# Side-chain swaps in a minibinder against a glyoxalase superfamily enzyme

Target sequence: MQKITPFLWFDDNAEEAVAFYRTLFKDSCVDSVMPGSGGKAMGLSFTLEGQSFMALNGGPVYQLTPAFSMYVNCETQEEVDRYWSALGEGGKEQRCGWLVDRFGLSWQIIPKSLSAMLQDSDCVRAARVMQAMMTMGRIDIAALQAAFDGA

Starting minibinder, 71 residues: RLSPEAREKLAAQIELVKILEAVMESDDDDDEEIKEELEYLKELSESIKTDDEVERYSSLAKKVSLRYIFR

The predicted pose of the binder on its target:
């Protein structure tokens, strides 16, 4: 196990959440399960796309917040649309590629080209990308590229 | 006197600030730190006279916008 592992606090639905994430991230597995009572796990360890996590059915005392988020680096508009649609179902779609899924976990669904556009040394181009992005929920790569190019 | 490059840069950054303000108002966003920074940026924009002042304005506008985008 990695020296540092993200640990996620869920109320009582960690197993359902992890099963759901595994439908979206094909390179994934459940690594171990800590048995609990009443037919529910106390917690589990899992891996998504090479990143290890731990999850706890810890009850309602803590809630996941946007202070921690899952940043998904997408190659194509198809990937953006697929993750956005699936993760947003039953949750809350927000601006700039953000959403909260139905389990309370925050996600950023972001095309990999965005970081370079925002950090471009031409601050007019970067400003246009930021202008376009601020009005988006789900990110539209073509619209970002058009803003970047000045079209 | 602003160079043509500085004028174009300033116009883009002023528009960025206006859009951020409008988005936050539309969403009833209550982040007081960002709102205070936006008000300061609006005041600065009224007194900009030099290319150096445009660079300072642009740096601040970008910083506030990135904080919003990734908060």
């Amino acid at each position: 196990m990695q020296k540092i592992t993200p640990f996620l606090w869920f109320d009582d639905n960690a197993e359902e959440a992890v099963a759901f994430y595994r439908t979206l991230f094909k390179d994934s597995c459940v690594d171990s399960v800590m048995p609990g009572s009443g037919g529910k796990a106390m917690g589990l360890s899992f891996t998504l796309e090479g990143q290890s996590f731990m999850a706890l059915n810890g009850g309602p005392v803590y809630q996941l917040t946007p202070a921690f988020s899952m940043y998904v680096n997408c190659e194509t508009q198809e990937e953006v649309d697929r993750y956005w649609s699936a993760l947003g179902e039953g949750g809350k779609e927000q601006r700039c590629g953000w959403l909260v899924d139905r389990f309370g976990l925050s996600w950023q669904i972001i095309p990999k080209s965005l970081s370079a556009m925002l950090q471009d040394s031409d601050c007019v181009r970067a400003a246009r990308v930021m202008q376009a992005m601020m009005t988006m929920g789900r990110i539209d790569i073509a619209a970002l590229q058009a803003a970047f190019d000045g079209a | 006197r602003l160079s043509p490059e500085a004028r174009e840069k300033l116009a883009a950054q002023i528009e960025l600030v206006k859009i951020l303000e409008a988005v936050m108002e539309s969403d009833d966003d209550d982040d007081e730190e960002i709102k205070e920074e936006l008000e300061y940026l609006k005041e600065l924009s009224e007194s900009i006279k030099t290319d150096d002042e445009v660079e300072r304005y642009s740096s601040l506008a970008k910083k506030v916008s990135l904080r919003y985008i990734f908060r």

The target was a glyoxalase superfamily enzyme, possibly 3-demethylubiquinone-9 3-methyltransferase or one domain of it. The site was mostly helical, comprising Leu114, Leu118, Cys123, Val124, Ala127, Met130, Gln131, Met133, Met134 and Thr135. Arg95, Trp98 and Gln108 lay on strands, and Cys96 in a loop.

The starting binder's first helix ran from the target's Cys123 and Val124, past Gln131 and Met134, to Arg95. Its third helix lay against the target's methionines, Cys96, Trp98 and Leu118. All structures and binding effects described here were computed, and none was measured.

## Round 1: K9T

K9T left predicted binding about the same, and the starting sequence remained the working design. In the binder's first helix, both lysine and threonine packed on the target's Cys123, so that contact apparently needed neither length nor charge.

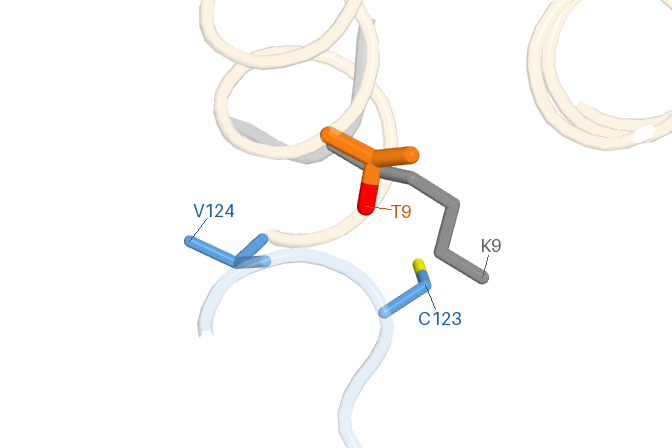
K9T beside the target's Cys123 and Val124, with the old side chain gray, the new one orange and target residues blue. The close-ups each come from a single predicted structure, whose polar contacts are dashed; the discussion ignores those that don't recur across predictions.

## Round 2: K9Y and R71L

With K9Y and R71L together, predicted binding was far weaker, and both were dropped. The binder's Lys9 had rested on the target's Cys123, and its terminal Arg71 had grazed the target's Trp98. The variant could not be placed reliably, and neither swap could be blamed alone.

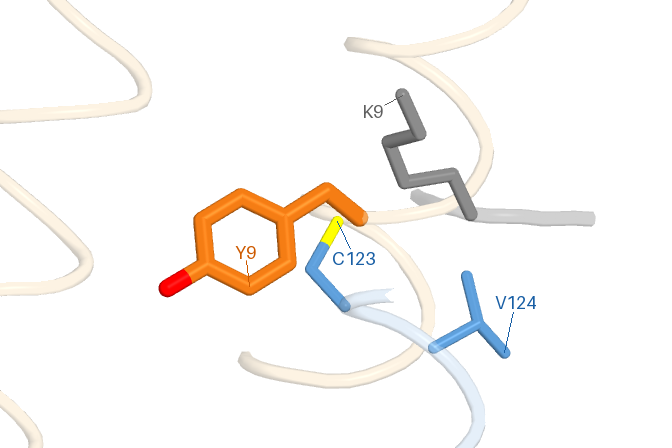
K9Y with the target's Cys123 and Val124.

## Round 3: S26E

S26E made predicted binding far stronger and entered the working design. Serine, late in the binder's first helix, had hardly reached the target's Arg95, whereas glutamate formed a salt bridge with it. The longer, acidic side chain probably complemented the binder's Asp27, which already paired with that arginine.

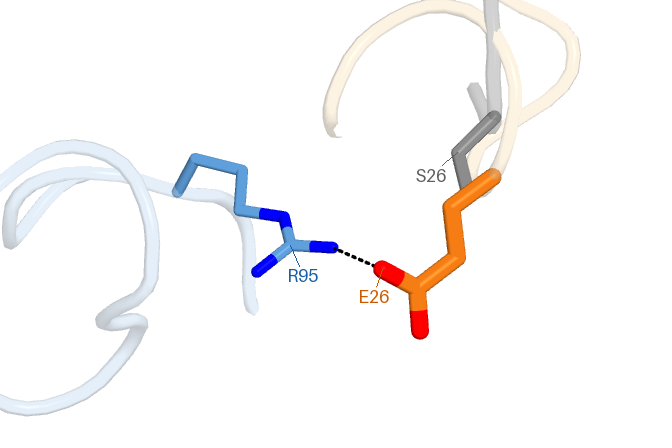
S26E with the target's Arg95.

## Round 4: L66I and I69M

The third-helix pair L66I and I69M gave weaker predicted binding and was not kept. The binder's Met69 preserved isoleucine's contacts with the target's Cys96, Met130, Met133 and Met134, and its backbone hydrogen bond to Trp98. The binder's Ile66 lost leucine's packing on the target's Met130 and only brushed Leu118, although binder Lys62 gained packing on Met130. The loss at position 66 was a plausible cause, but the swaps were not tested separately.

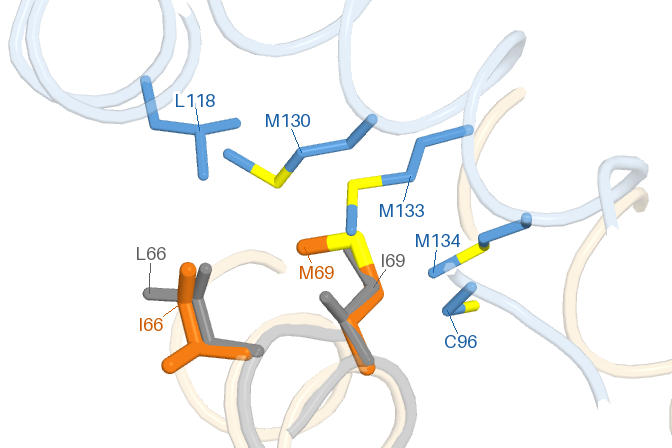
I69M and L66I among the target's Cys96, Leu118, Met130, Met133 and Met134.

## Round 5: E55A

Predicted binding was essentially unchanged by E55A, which was set aside. Neither side chain at this third-helix position held a contact with the target. The binder's Lys62 gained packing on the target's Met130, with no evident benefit.

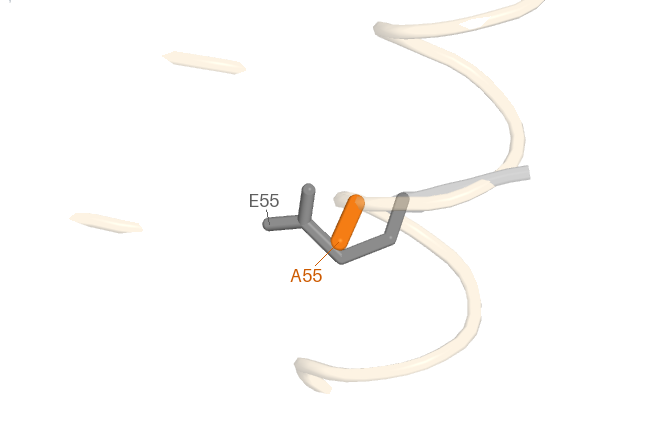
E55A, with no target residue close enough to draw.

## Round 6: K62R

K62R strengthened predicted binding and was carried forward. In the working design, this third-helix lysine had only skimmed the target's Leu118 and Met130. Arginine made a hydrogen bond to the backbone of Leu118, perhaps because its guanidinium group offered more reach and more donors.

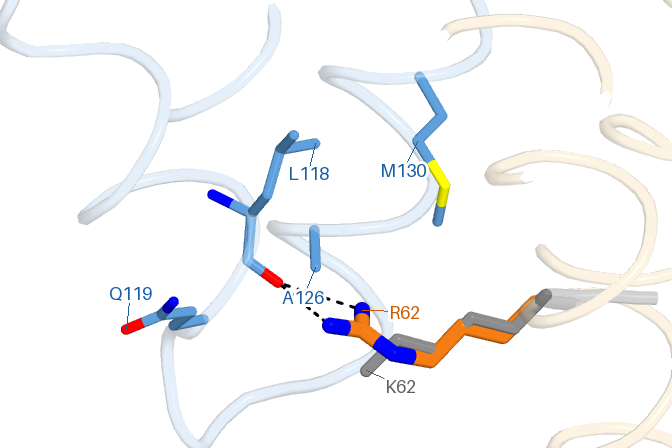
K62R with the target's Leu118, Gln119, Ala126 and Met130.

## Round 7: S65V

Predicted binding was weaker with S65V, so serine stayed. This third-helix position went from lightly touching the target's Met130 and Met134 to packing on both. The added contact did not explain the loss, though a β-branched valine may have crowded the interface or suited the helix poorly.

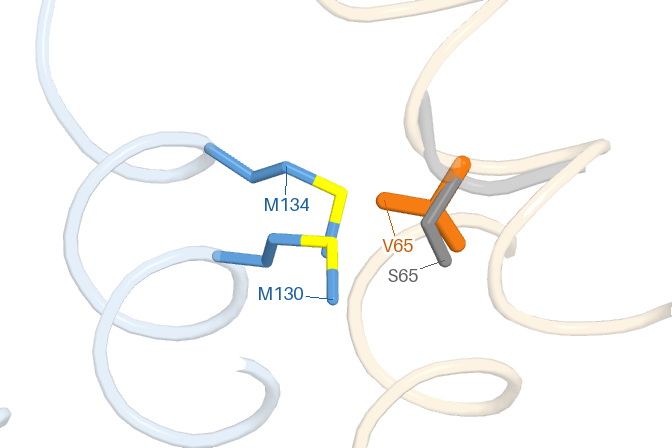
S65V with the target's Met130 and Met134.

## Round 8: I69F

I69F left predicted binding far weaker and was discarded. The binder's Ile69 had nestled among the target's Cys96, Met130, Met133 and Met134, with its backbone hydrogen-bonded to Trp98. Phenylalanine yielded no trustworthy arrangement of the complex. A rigid ring may have been too bulky for a space that flexible methionine could still occupy.

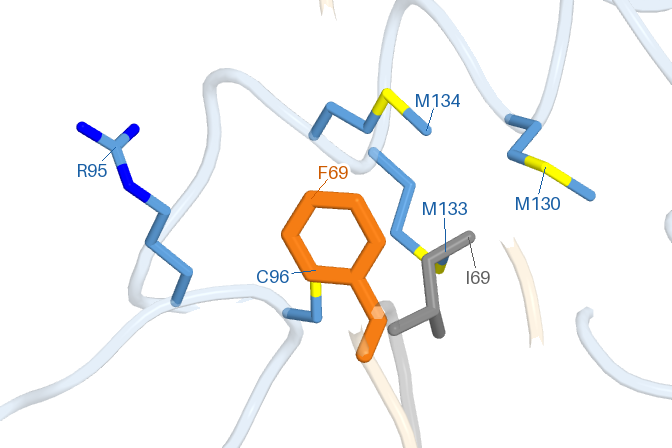
I69F among the target's Arg95, Cys96, Met130, Met133 and Met134.

## Round 9: F70W

F70W also gave far weaker predicted binding, and the working design stood. Like phenylalanine at the end of the binder's third helix, tryptophan packed on the target's Leu118, and it added a hydrogen bond to Gln108. However, the binder's distant Ala12 lost its packing on the target's Val124, suggesting that the larger ring shifted the whole binder.

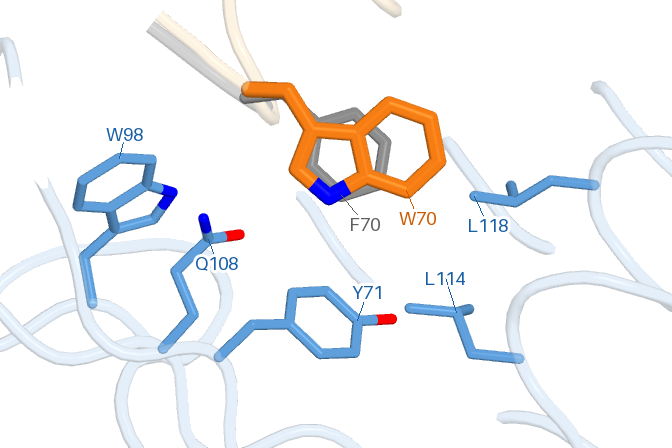
F70W with the target's Tyr71, Trp98, Gln108, Leu114 and Leu118.

## Round 10: V23Y

Under V23Y, predicted binding became far weaker, and valine was retained. The binder's Val23, in the first helix, had packed on the target's Arg95. With tyrosine the placement was too uncertain to read contacts, possibly because the ring lacked room so near the salt bridges.

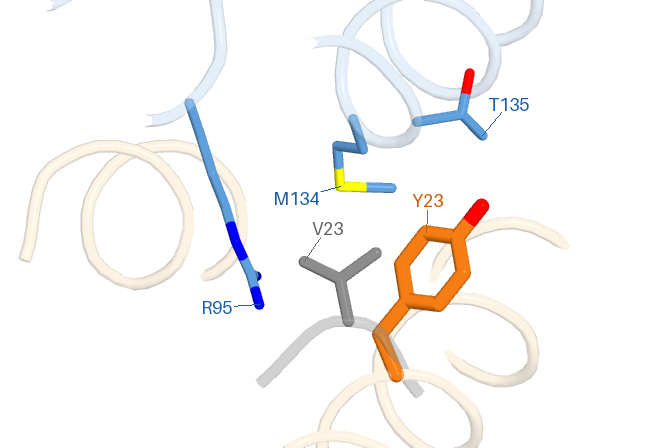
V23Y with the target's Arg95, Met134 and Thr135.

## Round 11: Q13H and I19T

Q13H and I19T together produced stronger predicted binding, and both joined the working design. In the binder's first helix, His13 packed on the target's Cys123 and Ala127, which glutamine had only grazed in the previous working design. The binder's Thr19 kept isoleucine's packing on the target's Gln131 and Met134 and added a hydrogen bond to Gln131.

Elsewhere, the binder's Leu16, Val23 and Arg62 gained packing on the target's Ala127, Met134 and Cys123, respectively. The binder's Ala12 lost its backbone hydrogen bond to the target's Gln131, and binder Glu15 its packing there. The binder's Arg62 also lost its bond to the target's Leu118. The interface seemed to have resettled, and neither swap could be credited alone.

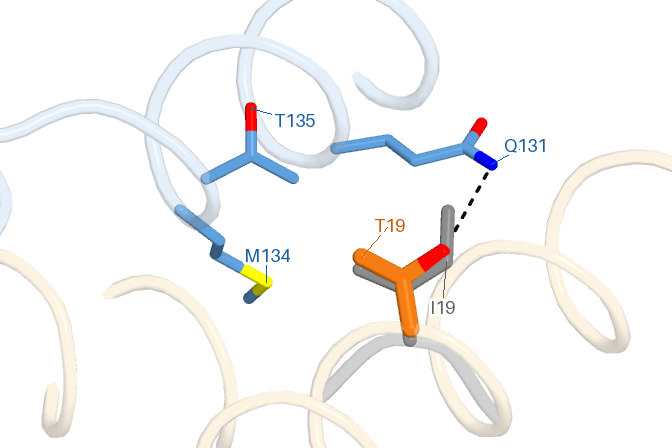
I19T with the target's Gln131, Met134 and Thr135.

## Round 12: K35D

K35D weakened predicted binding and was dropped. Neither residue at this position in the binder's second helix touched the target steadily, so contacts offered no explanation. Reversing the charge in an already acidic stretch might have unsettled the binder.

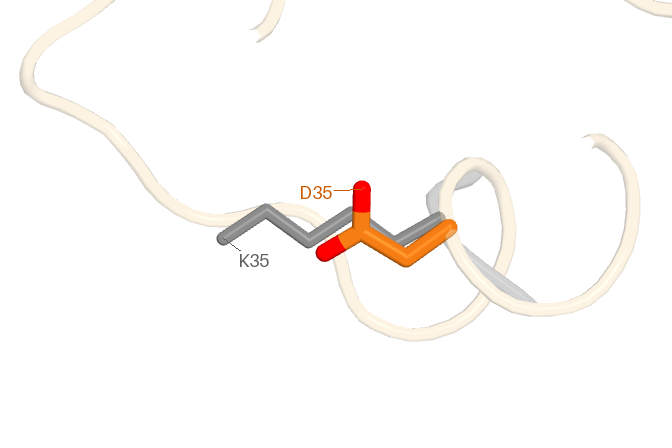
K35D, with no target residue near enough to show.

## Round 13: S59A

S59A made no real difference to predicted binding and was not adopted. This third-helix position had no lasting target contact either way. The binder's Val23 lost its packing on the target's Met134 without apparent cost.

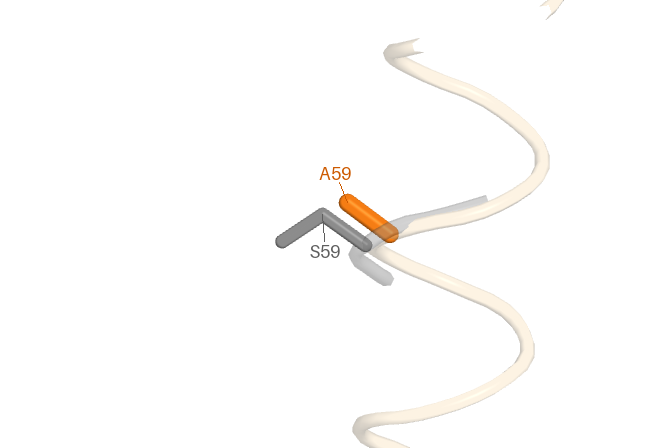
S59A, with no target residue within drawing range.

## Round 14: V17A

Predicted binding held level with V17A, and valine stayed. Although it lay in the binder's first helix, position 17 engaged the target with neither side chain.

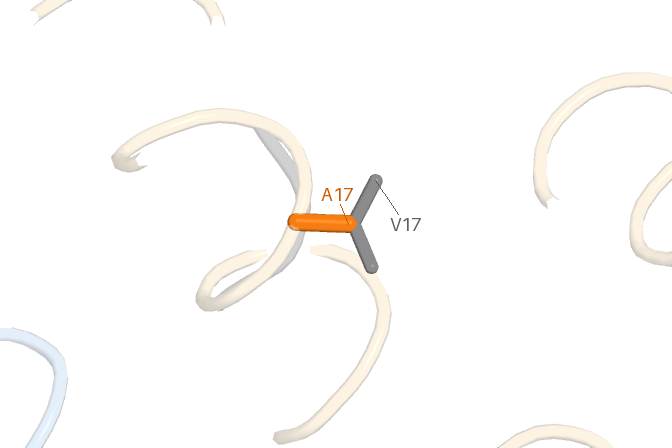
V17A, with no nearby target residue to draw.

## Round 15: E15S

After E15S, predicted binding was much as before, and the swap was left out. The first-helix glutamate had made marginal contact with the target's Gln131, while serine hydrogen-bonded to it. That bond may merely have replaced one to water.

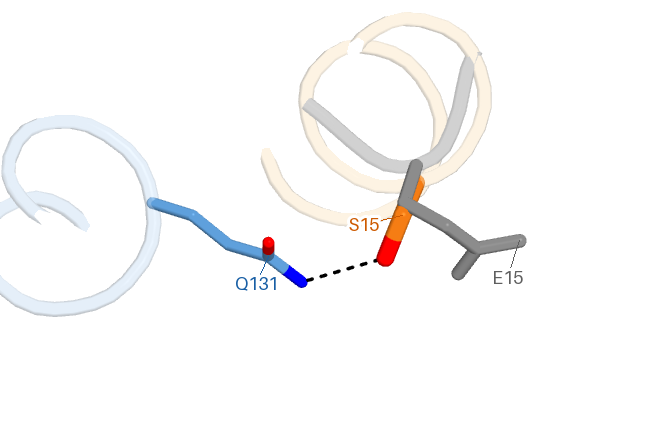
E15S with the target's Gln131.

## Round 16: I48V

I48V had no appreciable effect on predicted binding and was not kept. Both residues sat in a binder loop without steady target contact, so the lost methyl group presumably mattered little.

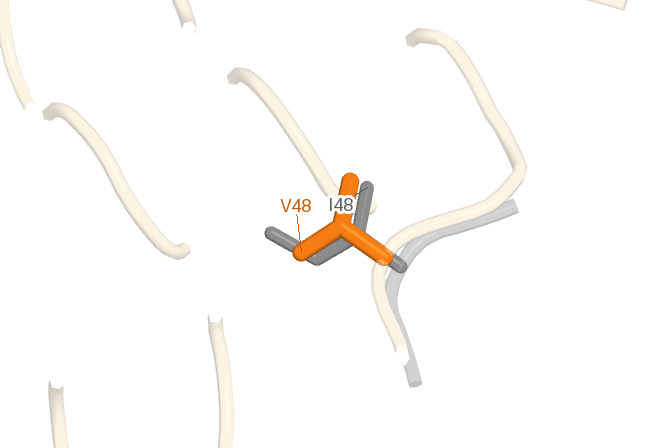
I48V, with no target residue close enough to show.

## Round 17: L10F

With L10F, predicted binding stayed comparable, and leucine remained. Neither side chain at this first-helix position made persistent contact with the target, which probably explained why a ring was tolerated.

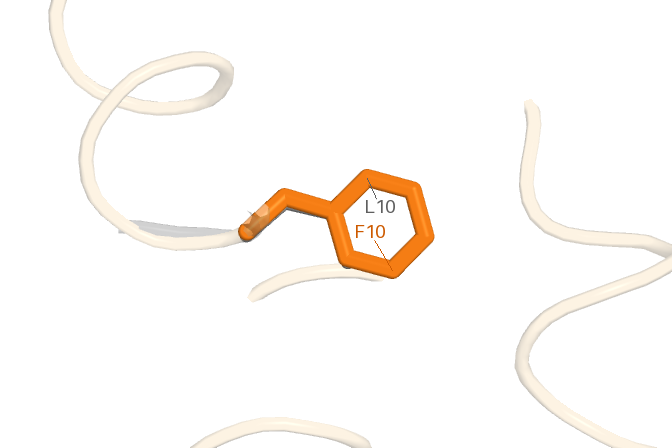
L10F, with no target residue near enough to draw.

## Round 18: F70V

F70V resulted in far weaker predicted binding and was rejected. The binder's Val70 lost phenylalanine's packing on the target's Leu118 and scarcely met Trp98. The binder's Leu66 also came off the target's Met130, although binder Asp27 gained packing on target Arg95. Alongside F70W, this suggested a narrow size preference, with valine too small and tryptophan too large.

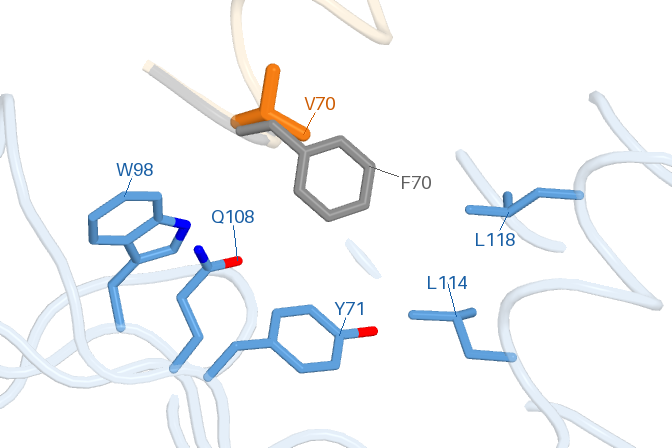
F70V with the target's Tyr71, Trp98, Gln108, Leu114 and Leu118.

## The final design and what the target wants

The best design came from round 11 and carried Q13H, I19T, S26E and K62R. Its interface was modelled with confidence, and its predicted binding was far stronger than at the start.

Final sequence: RLSPEAREKLAAHIELVKTLEAVMEEDDDDDEEIKEELEYLKELSESIKTDDEVERYSSLARKVSLRYIFR

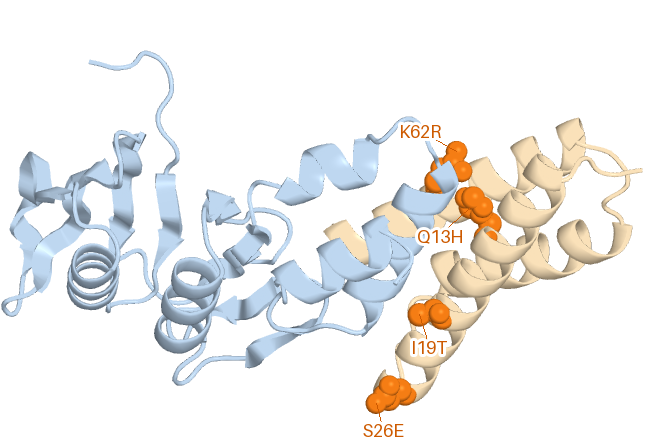
The whole final complex, with the target pale blue, the binder pale orange and side chains that differ from the start as orange spheres.

The predictions favored a closely fitted hydrophobic center. The binder's Leu16, Leu20, Leu66, Tyr68 and Ile69 covered the target's patch around Met130 and Met134, though positions 16, 20 and 68 were never varied. Binder position 70 did best with phenylalanine against the target's Leu118, and position 23 with compact valine against Arg95, Met134 and Thr135.

Around that center, the predictions favored acidic residues at binder positions 26 and 27 facing the target's Arg95, with glutamate at 26 giving the clearest gain. Arginine was preferred at binder position 62, ending up against the target's Cys123 and Met130. The binder's His13 and Thr19 were favored as a pair, with the ring on the target's Cys123 and Ala127 and the hydroxyl near Gln131.

The predictions argued against aromatic rings at binder positions 23 and 69, tryptophan or valine at 70, valine at 65, aspartate at 35, and the pairs K9Y with R71L and L66I with I69M. Most swaps away from the interface were neutral, and an extra contact did not by itself mean stronger predicted binding.